Target: Polymerase nucleotidyl transferase domain-containing protein, from Bacteria.

Target sequence: MKELLDSLALKNICEQQGISYLGLFGSYARGDNRADSDIDLLVEYSRPVGYLTHAKVQNILEDYFNKPVDLIFRNSLKPRIRPYVMKDLKTVYEKR

Starting minibinder sequence: PNYTPAELVAILQEPDDNRPYGISVEEFLAIVRRVLDIVKDSGETEIIRLLKTLIKTLEDAINQ

Predicted starting complex, target first:
Amino acid sequence: MKELLDSLALKNICEQQGISYLGLFGSYARGDNRADSDIDLLVEYSRPVGYLTHAKVQNILEDYFNKPVDLIFRNSLKPRIRPYVMKDLKTVYEKR
Amino acid sequence: PNYTPAELVAILQEPDDNRPYGISVEEFLAIVRRVLDIVKDSGETEIIRLLKTLIKTLEDAINQ
């Protein structure tokens, strides 16, 4: 997992897909994941992105990780869950 | 509303951030489900997977 998160391949995917921020949260960020756990990722894009492009990015990341991915718009976090996400959040990629 | 196959293709080719004609997320979900039903037996596995992911994304947005 650490090797996949800190790779040139993932950085290239983020650049190609217009990602400005990618963060890991949930069980994989805490280290208490099961083998069948989804990878929880928080995403922000450099420009407006709708649901179709977002779904394409989720599938690309699933292929990269070879695990189910739950990809969440950073701007769509509900107030109830935002504190819990932010507590666990680890930055994976951030565009400079 | 009933969409022709050509209209469904056009809707799916619009930029995601510009849903055609102010269609609600619920209406967009209904369109995507109908497109999936049309192509489910086509053998187009990557398109089918994308539509299934899109459906899940839209359902999550509605159920929040």
């Amino acid at each position: 997992m650490k090797e996949l998160l800190d790779s040139l391949a993932l950085k290239n995917i983020c650049e190609q897909q217009g990602i400005s921020y990618l963060g890991l949260f949930g069980s994989y960020a805490r280290g208490d994941n099961r083998a069948d756990s989804d990878i929880d990722l928080l995403v922000e894009y450099s420009r407006p992105v709708g649901y179709l492009t977002h779904a394409k990015v989720q599938n690309i990341l699933e292929d990269y990780f070879n695990k189910p991915v739950d990809l969440i718009f950073r701007n769509s976090l509900k107030p109830r869950i935002r504190p819990y996400v932010m507590k666990d959040l680890k930055t994976v990629y951030e565009k400079r | 509303p009933n969409y022709t196959p050509a209209e469904l293709v056009a809707i799916l080719q619009e930029p995601d951030d510009n849903r055609p004609y102010g269609i609600s997320v619920e209406e967009f979900l209904a369109i995507v489900r109908r497109v999936l039903d049309i192509v489910k037996d086509s053998g187009e596995t990557e398109i089918i997977r994308l539509l299934k992911t899109l459906i899940k994304t839209l359902e999550d947005a509605i159920n929040q």

All structures and binding effects here are computed; none are measured.

## Design 1

The edits are D16W+T57W+Q64Y. Binder Asp16 grazes target Val49 and Gly50, Thr57 rests on target Tyr51, and Gln64 meets target Lys78. Predicted binding strength seems far lower than for the start, which remains the working design.

No reliable bound structure emerges. Three new aromatic rings may be too bulky, but their effects cannot be separated.

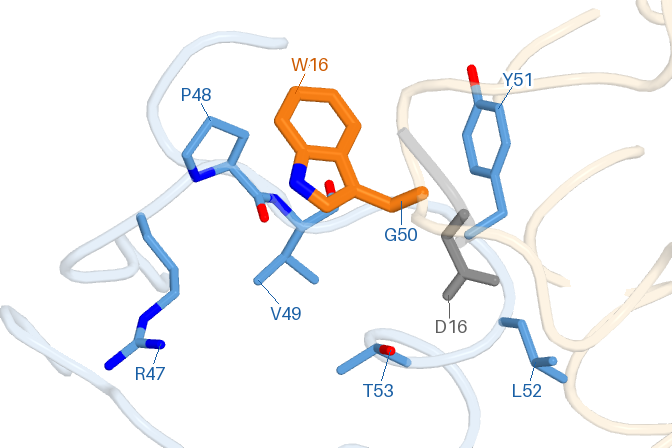
D16W overlaid on the earlier pose near target Val49, Gly50 and Tyr51, with the old side chain gray, the new one orange and target residues blue. Only one of the repeated predictions is pictured each time, with dashes for its possible hydrogen bonds; the description keeps to bonds found in a majority of the models.

## Design 2

T53S+L54W changes binder helix 3, where Thr53 touches target Ala55 and Gln58 and hydrogen-bonds to target Asn59, and Leu54 lies against target Tyr51 and Leu52. The computed result is a large loss of binding relative to the working design.

The binder cannot be placed with confidence. Tryptophan may overfill the leucine's space, while serine gives up a methyl group.

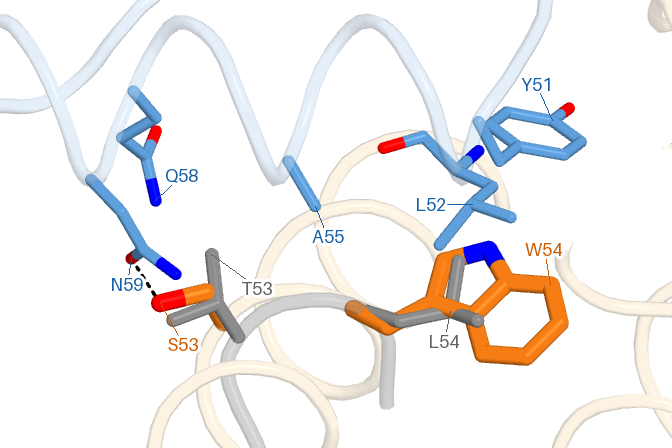
T53S+L54W beside target Tyr51, Leu52, Ala55, Gln58 and Asn59.

## Design 3

Binder Leu54 contacts target Tyr51 and Leu52, Leu58 shares that tyrosine, and Gln64 meets target Lys78. L54I+L58I+Q64N on the binder: predicted binding down versus the working design.

Both isoleucines keep their partners and Ile54 adds target Ala55, but Asn64 only brushes the lysine. Binder Thr53 loses packing against target Asn59, as does binder Ala61 against target Tyr51. Branching nearer the backbone may shift how the helix sits.

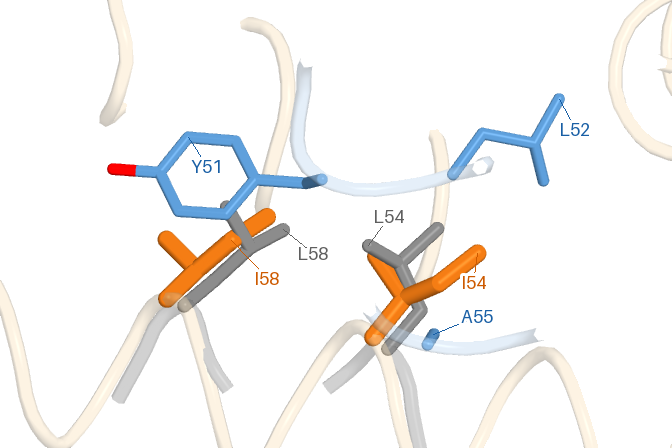
L54I+L58I with target Tyr51, Leu52 and Ala55.

## Design 4

Next is D17S+R49H+L50E. Binder Asp17 skims target Gly50. Binder Arg49 hydrogen-bonds to the backbone of target Asn59 and forms salt bridges with target Glu62 and Asp63, while Leu50 sits among target Leu52, Ala55 and Lys56. With the working design as the baseline, these edits sharply lower predicted affinity.

There is no dependable pose. Histidine, shorter and mostly neutral, probably cannot keep the salt bridges, and glutamate would put charge on a largely nonpolar patch.

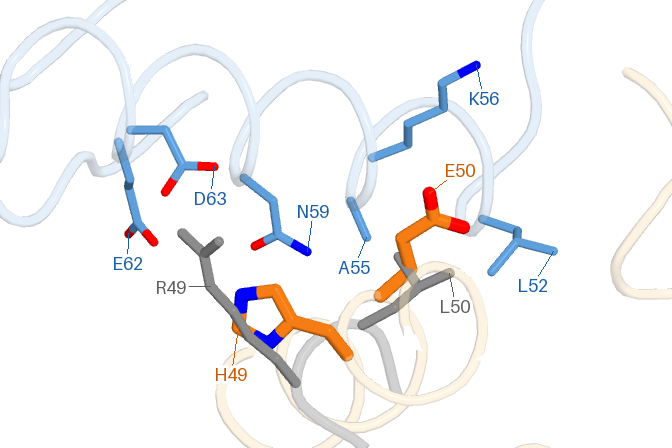
R49H+L50E with target Leu52, Ala55, Lys56, Asn59, Glu62 and Asp63.

## Design 5

Under evaluation is D16T+R19M+Q64E. Binder Asp16 lightly touches target Val49 and Gly50, Arg19 grazes target Tyr51, and Gln64 rests on target Lys78. This binder is predicted to bind more weakly than the working design.

Met19 settles against the tyrosine, but Thr16 has no lasting contact and Glu64 hardly reaches the lysine despite its opposite charge. These losses may outweigh the gain.

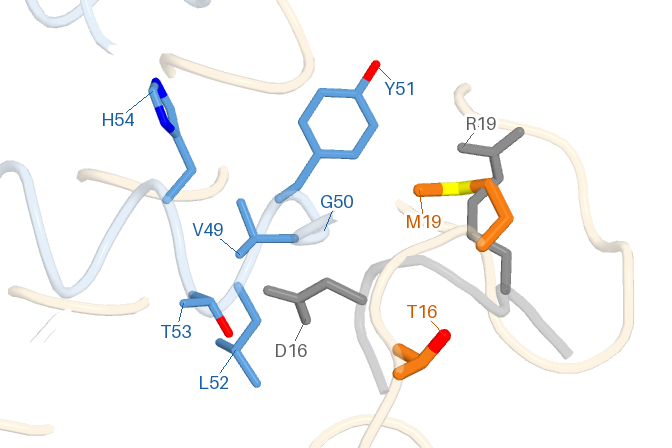
D16T+R19M near target Val49, Gly50 and Tyr51.

## Design 6

D16Y+T53N replaces binder Asp16, at the edge of target Val49 and Gly50, and binder Thr53, against target Ala55, Gln58 and Asn59. The variant is expected to bind the target worse than the working design.

Tyr16 only skims the glycine. Asn53 hydrogen-bonds to target Gln58, Asn59 and Glu62 but leaves the alanine. Added hydrogen bonds, which compete with water, may not repay the lost nonpolar contact.

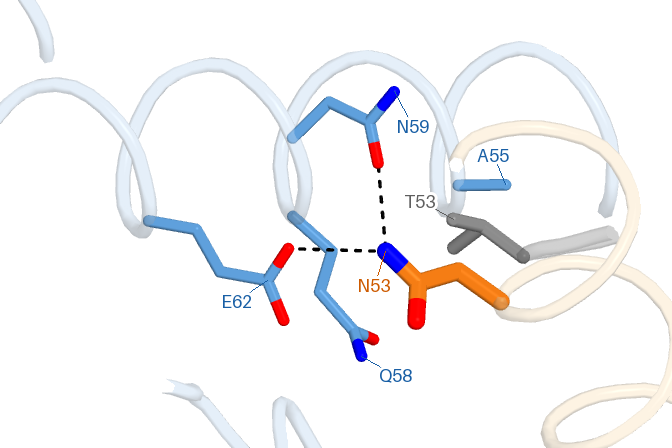
T53N with target Ala55, Gln58, Asn59 and Glu62.

## Design 7

In E46K+T57I, binder Glu46 has no stable target partner, and Thr57 leans on target Tyr51. Modelled binding strength seems higher than for the working design, and both edits are carried forward.

Ile57 keeps the tyrosine and adds target His54 and Ala55, so replacing a hydroxyl with hydrocarbon plausibly fills this spot better. Lys46 makes no steady contact, though its charge could contribute from a distance.

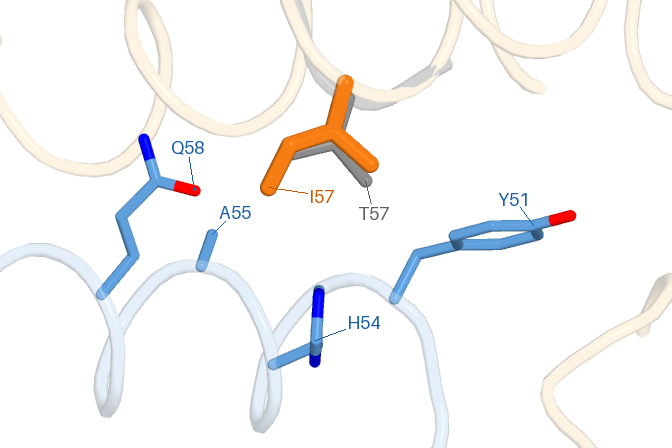
T57I with target Tyr51, His54, Ala55 and Gln58.

## Design 8

R49N+L50N replaces binder Arg49, bonded to target Asn59, Glu62 and Asp63, and Leu50, nestled against target Leu52, Ala55 and Lys56. The prediction for binding is a large loss relative to the working design.

Both asparagines hydrogen-bond to target Asn59, but the salt bridges vanish and Asn50 keeps only the lysine of its old partners. Binder Asp17, Ile57 and Leu58 also lose target Gly50, His54 and Tyr51, respectively. Short, neutral polar groups appear unable to anchor the helix here.

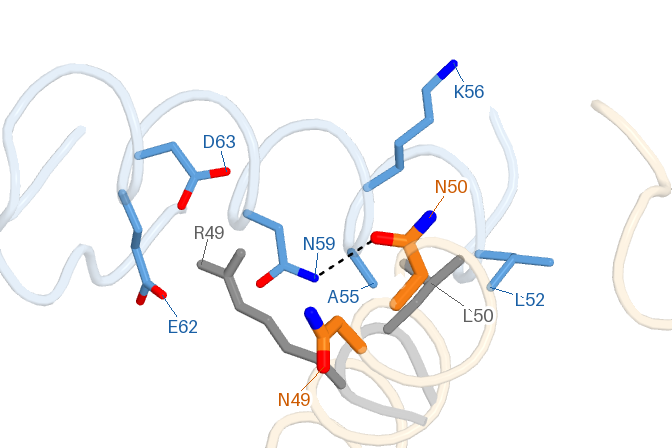
R49N+L50N with target Leu52, Ala55, Lys56, Asn59, Glu62 and Asp63.

## Design 9

Binder Asn18 grazes target Tyr51, Leu58 presses against it, and Arg49 engages target Asn59, Glu62 and Asp63. N18L+R49K+L58V on the binder: computed binding down versus the working design.

Lys49 keeps the salt bridges but lacks the hydrogen bond to the asparagine's backbone. Val58 still reaches the tyrosine, while Leu18 does not. Arginine may offer more than charge, although the other edits could share the blame.

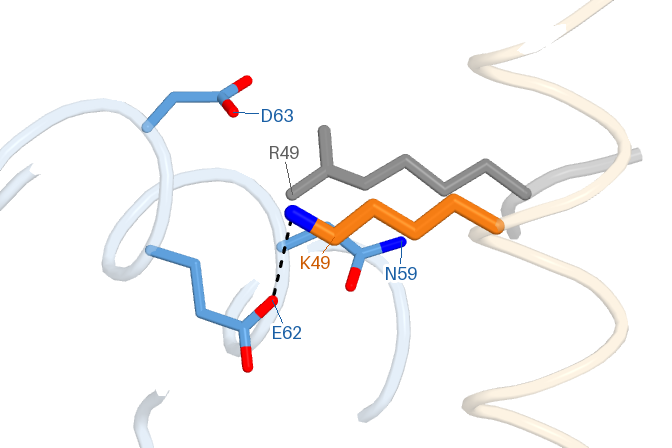
R49K with target Asn59, Glu62 and Asp63.

## Design 10

I57Y+Q64E alters binder Ile57, on target Tyr51, His54 and Ala55, and Gln64, on target Lys78. Taking the working design as the baseline, the pair greatly lowers modelled affinity.

Tyr57 hydrogen-bonds to target Gln58 and the backbone of target Leu71 but leaves target Tyr51. Glu64 keeps the lysine. Binder Asp17 and Thr53 lose packing against target Gly50 and Asn59, respectively, suggesting that the large ring displaces the binder.

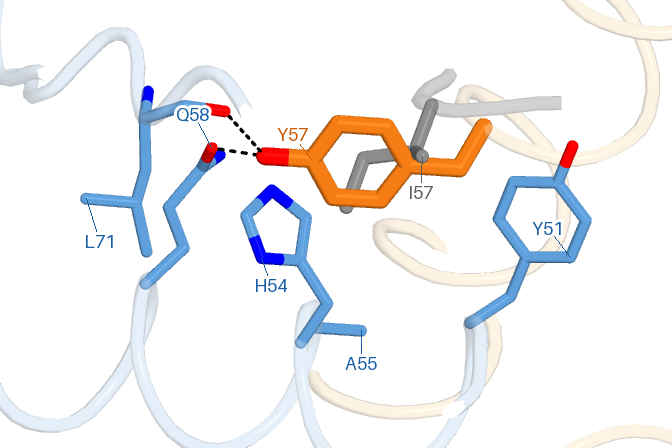
I57Y with target Tyr51, His54, Ala55, Gln58 and Leu71.

## Design 11

This design tests L54R+L58Y. Both binder leucines touch target Tyr51, and Leu54 also meets target Leu52. It is predicted to bind far more weakly than the working design.

No trustworthy complex results. Burying arginine's charge against nonpolar side chains is a likely cost, and the new tyrosine may add crowding.

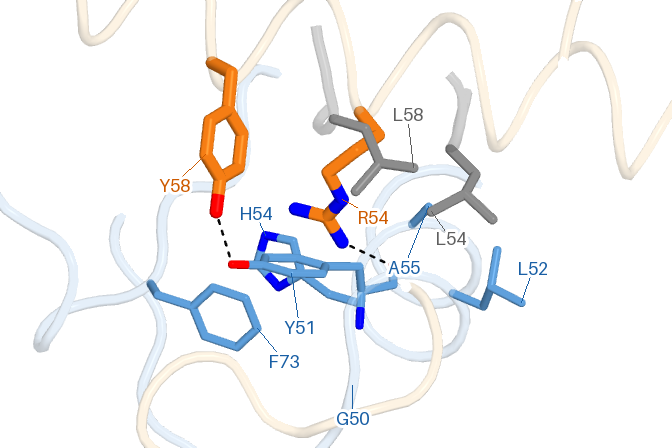
L54R+L58Y near target Tyr51, Leu52, His54 and Phe73.

## Design 12

L50F+Q64Y puts rings in place of binder Leu50, among target Leu52, Ala55 and Lys56, and Gln64, beside target Lys78. The variant binds worse than the working design in the prediction.

Both rings retain those partners, but binder Arg49 loses its hydrogen bond to the backbone of target Asn59. The bulkier Phe50 may nudge its neighbor out of position.

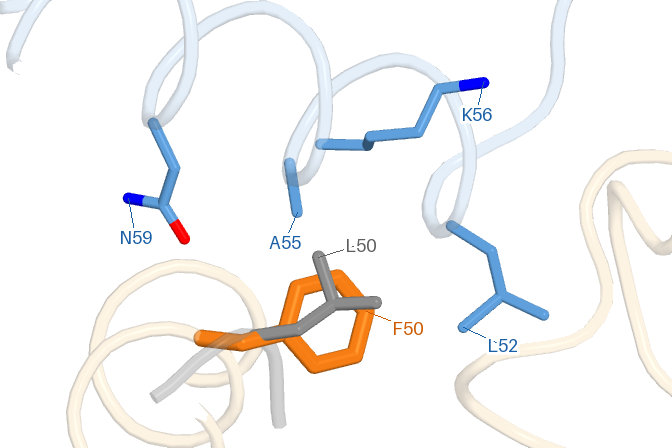
L50F with target Leu52, Ala55, Lys56 and Asn59.

## Design 13

Y3D+P15I+D41N changes binder Tyr3 and Asp41, in loops, and Pro15, in helix 1. None touches the target consistently. Predicted binding strength seems far higher than for the working design, and all three edits are carried forward.

The new residues make no steady contact either, but helix 1 engages differently. Binder Gln13 now lies against target Leu52 and hydrogen-bonds to target Lys56, and binder Asp16 replaces Asp17 against target Gly50. Proline disrupts helical hydrogen bonding, so its removal may let the helix seat better, though no design isolates that edit.

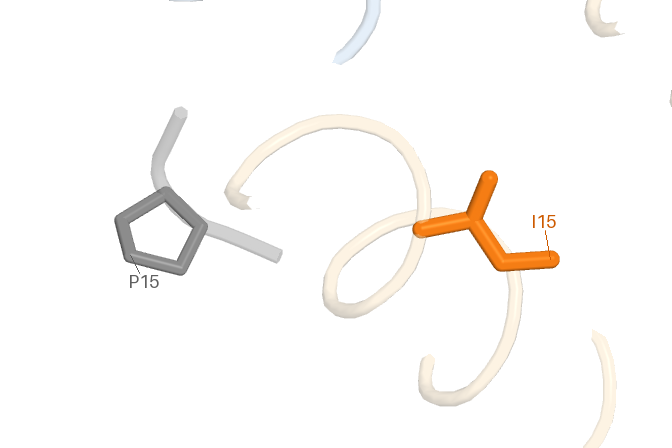
P15I with the old binder overlaid on the new pose and no target residue near enough to draw.

## Design 14

L54M+Q64R replaces binder Leu54, on target Tyr51 and Leu52, and Gln64, on target Lys78. The modelled result for binding is a loss relative to the working design.

Met54 trades the tyrosine for target Ala55, and binder Phe28 now touches that tyrosine. Binder Gln13 loses its hydrogen bond to target Lys56, while Arg64 stays against target Lys78. Rearranged packing or the pairing of like charges could be responsible.

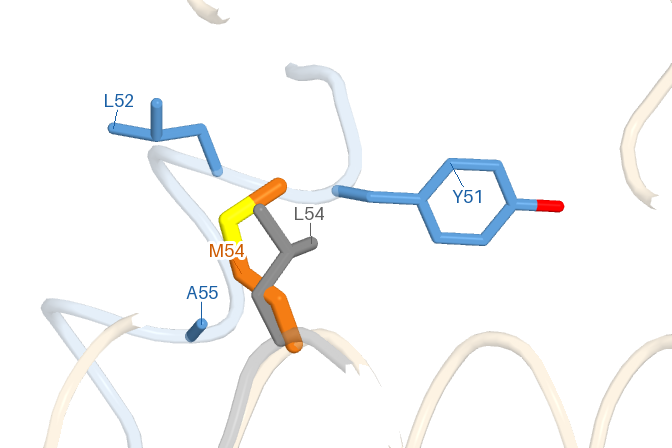
L54M with target Tyr51, Leu52 and Ala55.

## Design 15

Binder Gln13 touches target Leu52 and hydrogen-bonds to target Lys56, while Arg49 holds target Asn59, Glu62 and Asp63. Q13M+R49G on the binder: predicted binding down versus the working design.

Met13 keeps only the leucine, and Gly49 just brushes the asparagine. The missing salt bridges and hydrogen bonds probably account for the decline.

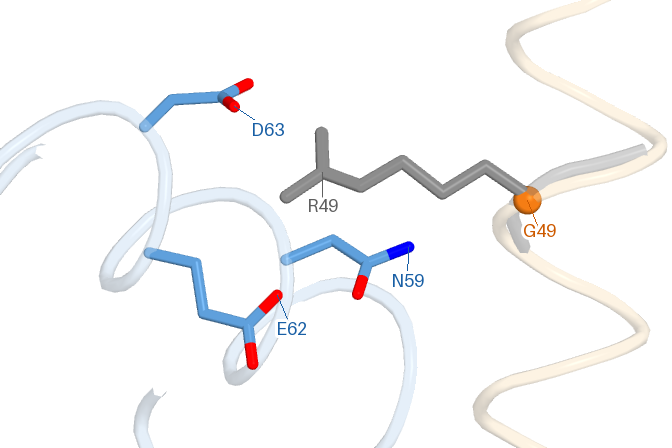
R49G with target Asn59, Glu62 and Asp63.

## Design 16

In V9F+L54K, binder Val9 grazes target Leu52, and Leu54 rests on target Tyr51 and Leu52. Against the working design as baseline, the edits steeply lower computed affinity.

The bound arrangement is too uncertain to read. As with arginine at this position, a charge facing the nonpolar patch is a likely cause, though Phe9 may contribute.

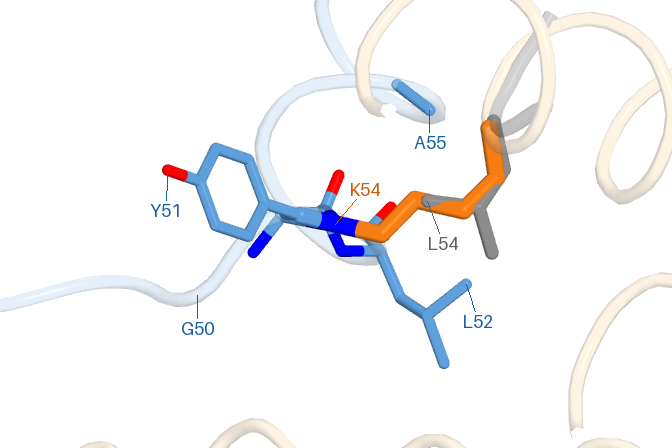
L54K with target Gly50, Tyr51, Leu52 and Ala55.

## Design 17

Under evaluation is Q13F+D16L. Binder Gln13 contacts target Leu52 and Lys56. Binder Asp16 lies against target Gly50 and Tyr51 and hydrogen-bonds to the backbone of target Tyr51 and Leu52. This binder is expected to bind far more weakly than the working design.

Phe13 keeps the leucine but cannot hydrogen-bond to the lysine, Leu16 disengages, and binder Phe28 gains target Tyr51. The aspartate probably caps exposed backbone amides at the start of the target helix, which leucine cannot do.

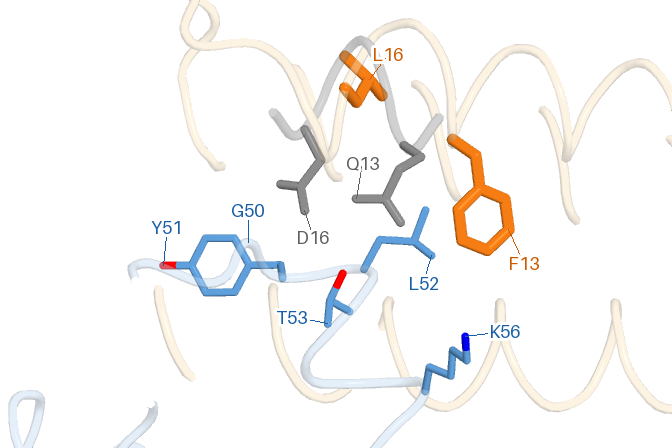
Q13F+D16L with target Gly50, Tyr51, Leu52 and Lys56.

## Design 18

R34D+I38A changes binder Arg34 and Ile38 in helix 2, neither in regular contact with the target. The variant is predicted to bind about as well as the working design and is not carried forward.

Asp34 and Ala38 also lack target partners, which may explain why a charge reversal and a smaller side chain are tolerated.

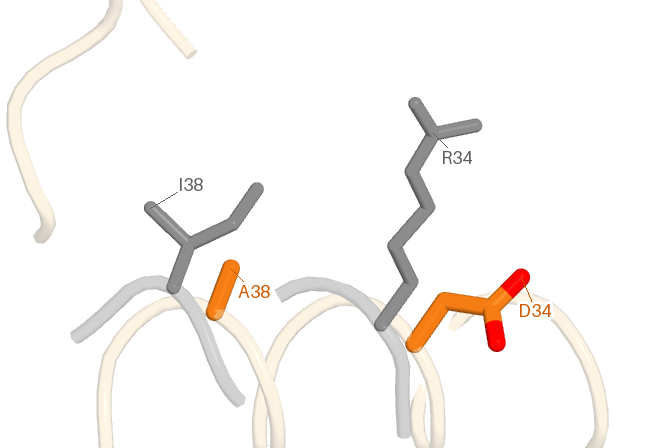
R34D+I38A, with no target residue close enough to draw.

## Design 19

D16Y+L50M+I57M replaces binder Asp16, bonded to the backbone of target Tyr51 and Leu52; Leu50, on target Leu52, Ala55 and Lys56; and Ile57, on target Tyr51, His54 and Ala55. Computed binding strength seems far lower than for the working design.

No convincing pose is found. Tyrosine likely forfeits the aspartate's hydrogen bonds, and flexible methionines may fit less snugly than branched side chains.

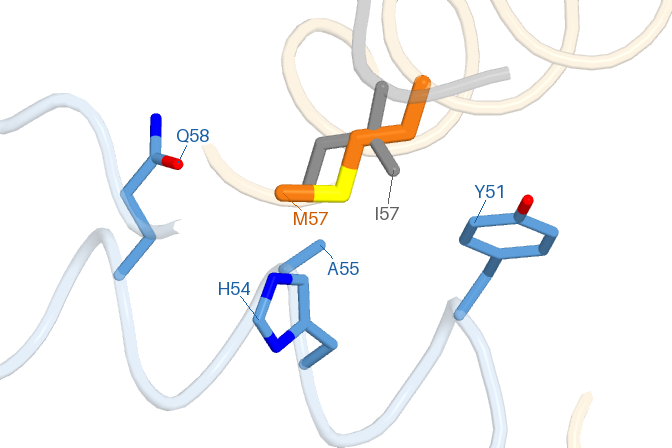
I57M with target Tyr51, His54, Ala55 and Gln58.

## What the predictions favor

The best overall is design 13, which carries Y3D+P15I+D41N+E46K+T57I. It has a confidently modelled interface and is predicted to bind far better than the start.

Final sequence: PNDTPAELVAILQEIDDNRPYGISVEEFLAIVRRVLDIVKNSGETKIIRLLKTLIKILEDAINQ

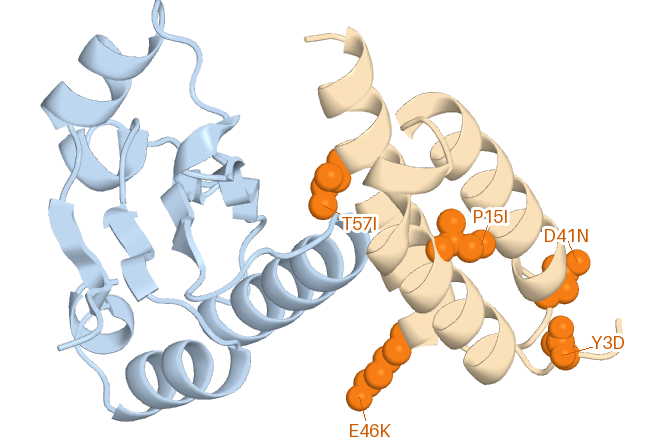
The whole final complex, with the target pale blue, the binder pale orange and side chains that differ from the start as orange spheres.

The predictions favor medium-sized aliphatic side chains over target Tyr51, Leu52 and Ala55. Binder Leu50, Leu54, Ile57 and Leu58 supply them, with Val25 and Ala61 also meeting the tyrosine. Binder Thr53 combines packing with a hydrogen bond to target Asn59.

Around that core, they favor specific polar partners: binder Arg49 for target Glu62, Asp63 and the Asn59 backbone, binder Asp16 for the backbone of target Tyr51 and Leu52, and binder Gln13 for target Lys56. Residues outside the interface appear to help position helix 1, possibly through the absence of proline at position 15. Binder Gln64 meets target Lys78, and no design replacing it improves.

The changes to avoid are charge at binder positions 50 and 54, aromatic bulk in the aliphatic core, and loss of Asp16 or Arg49. Extra hydrogen bonds at 53 or 57 also look unfavorable when they cost packing. Because every design combines edits, these preferences for single positions remain inferences.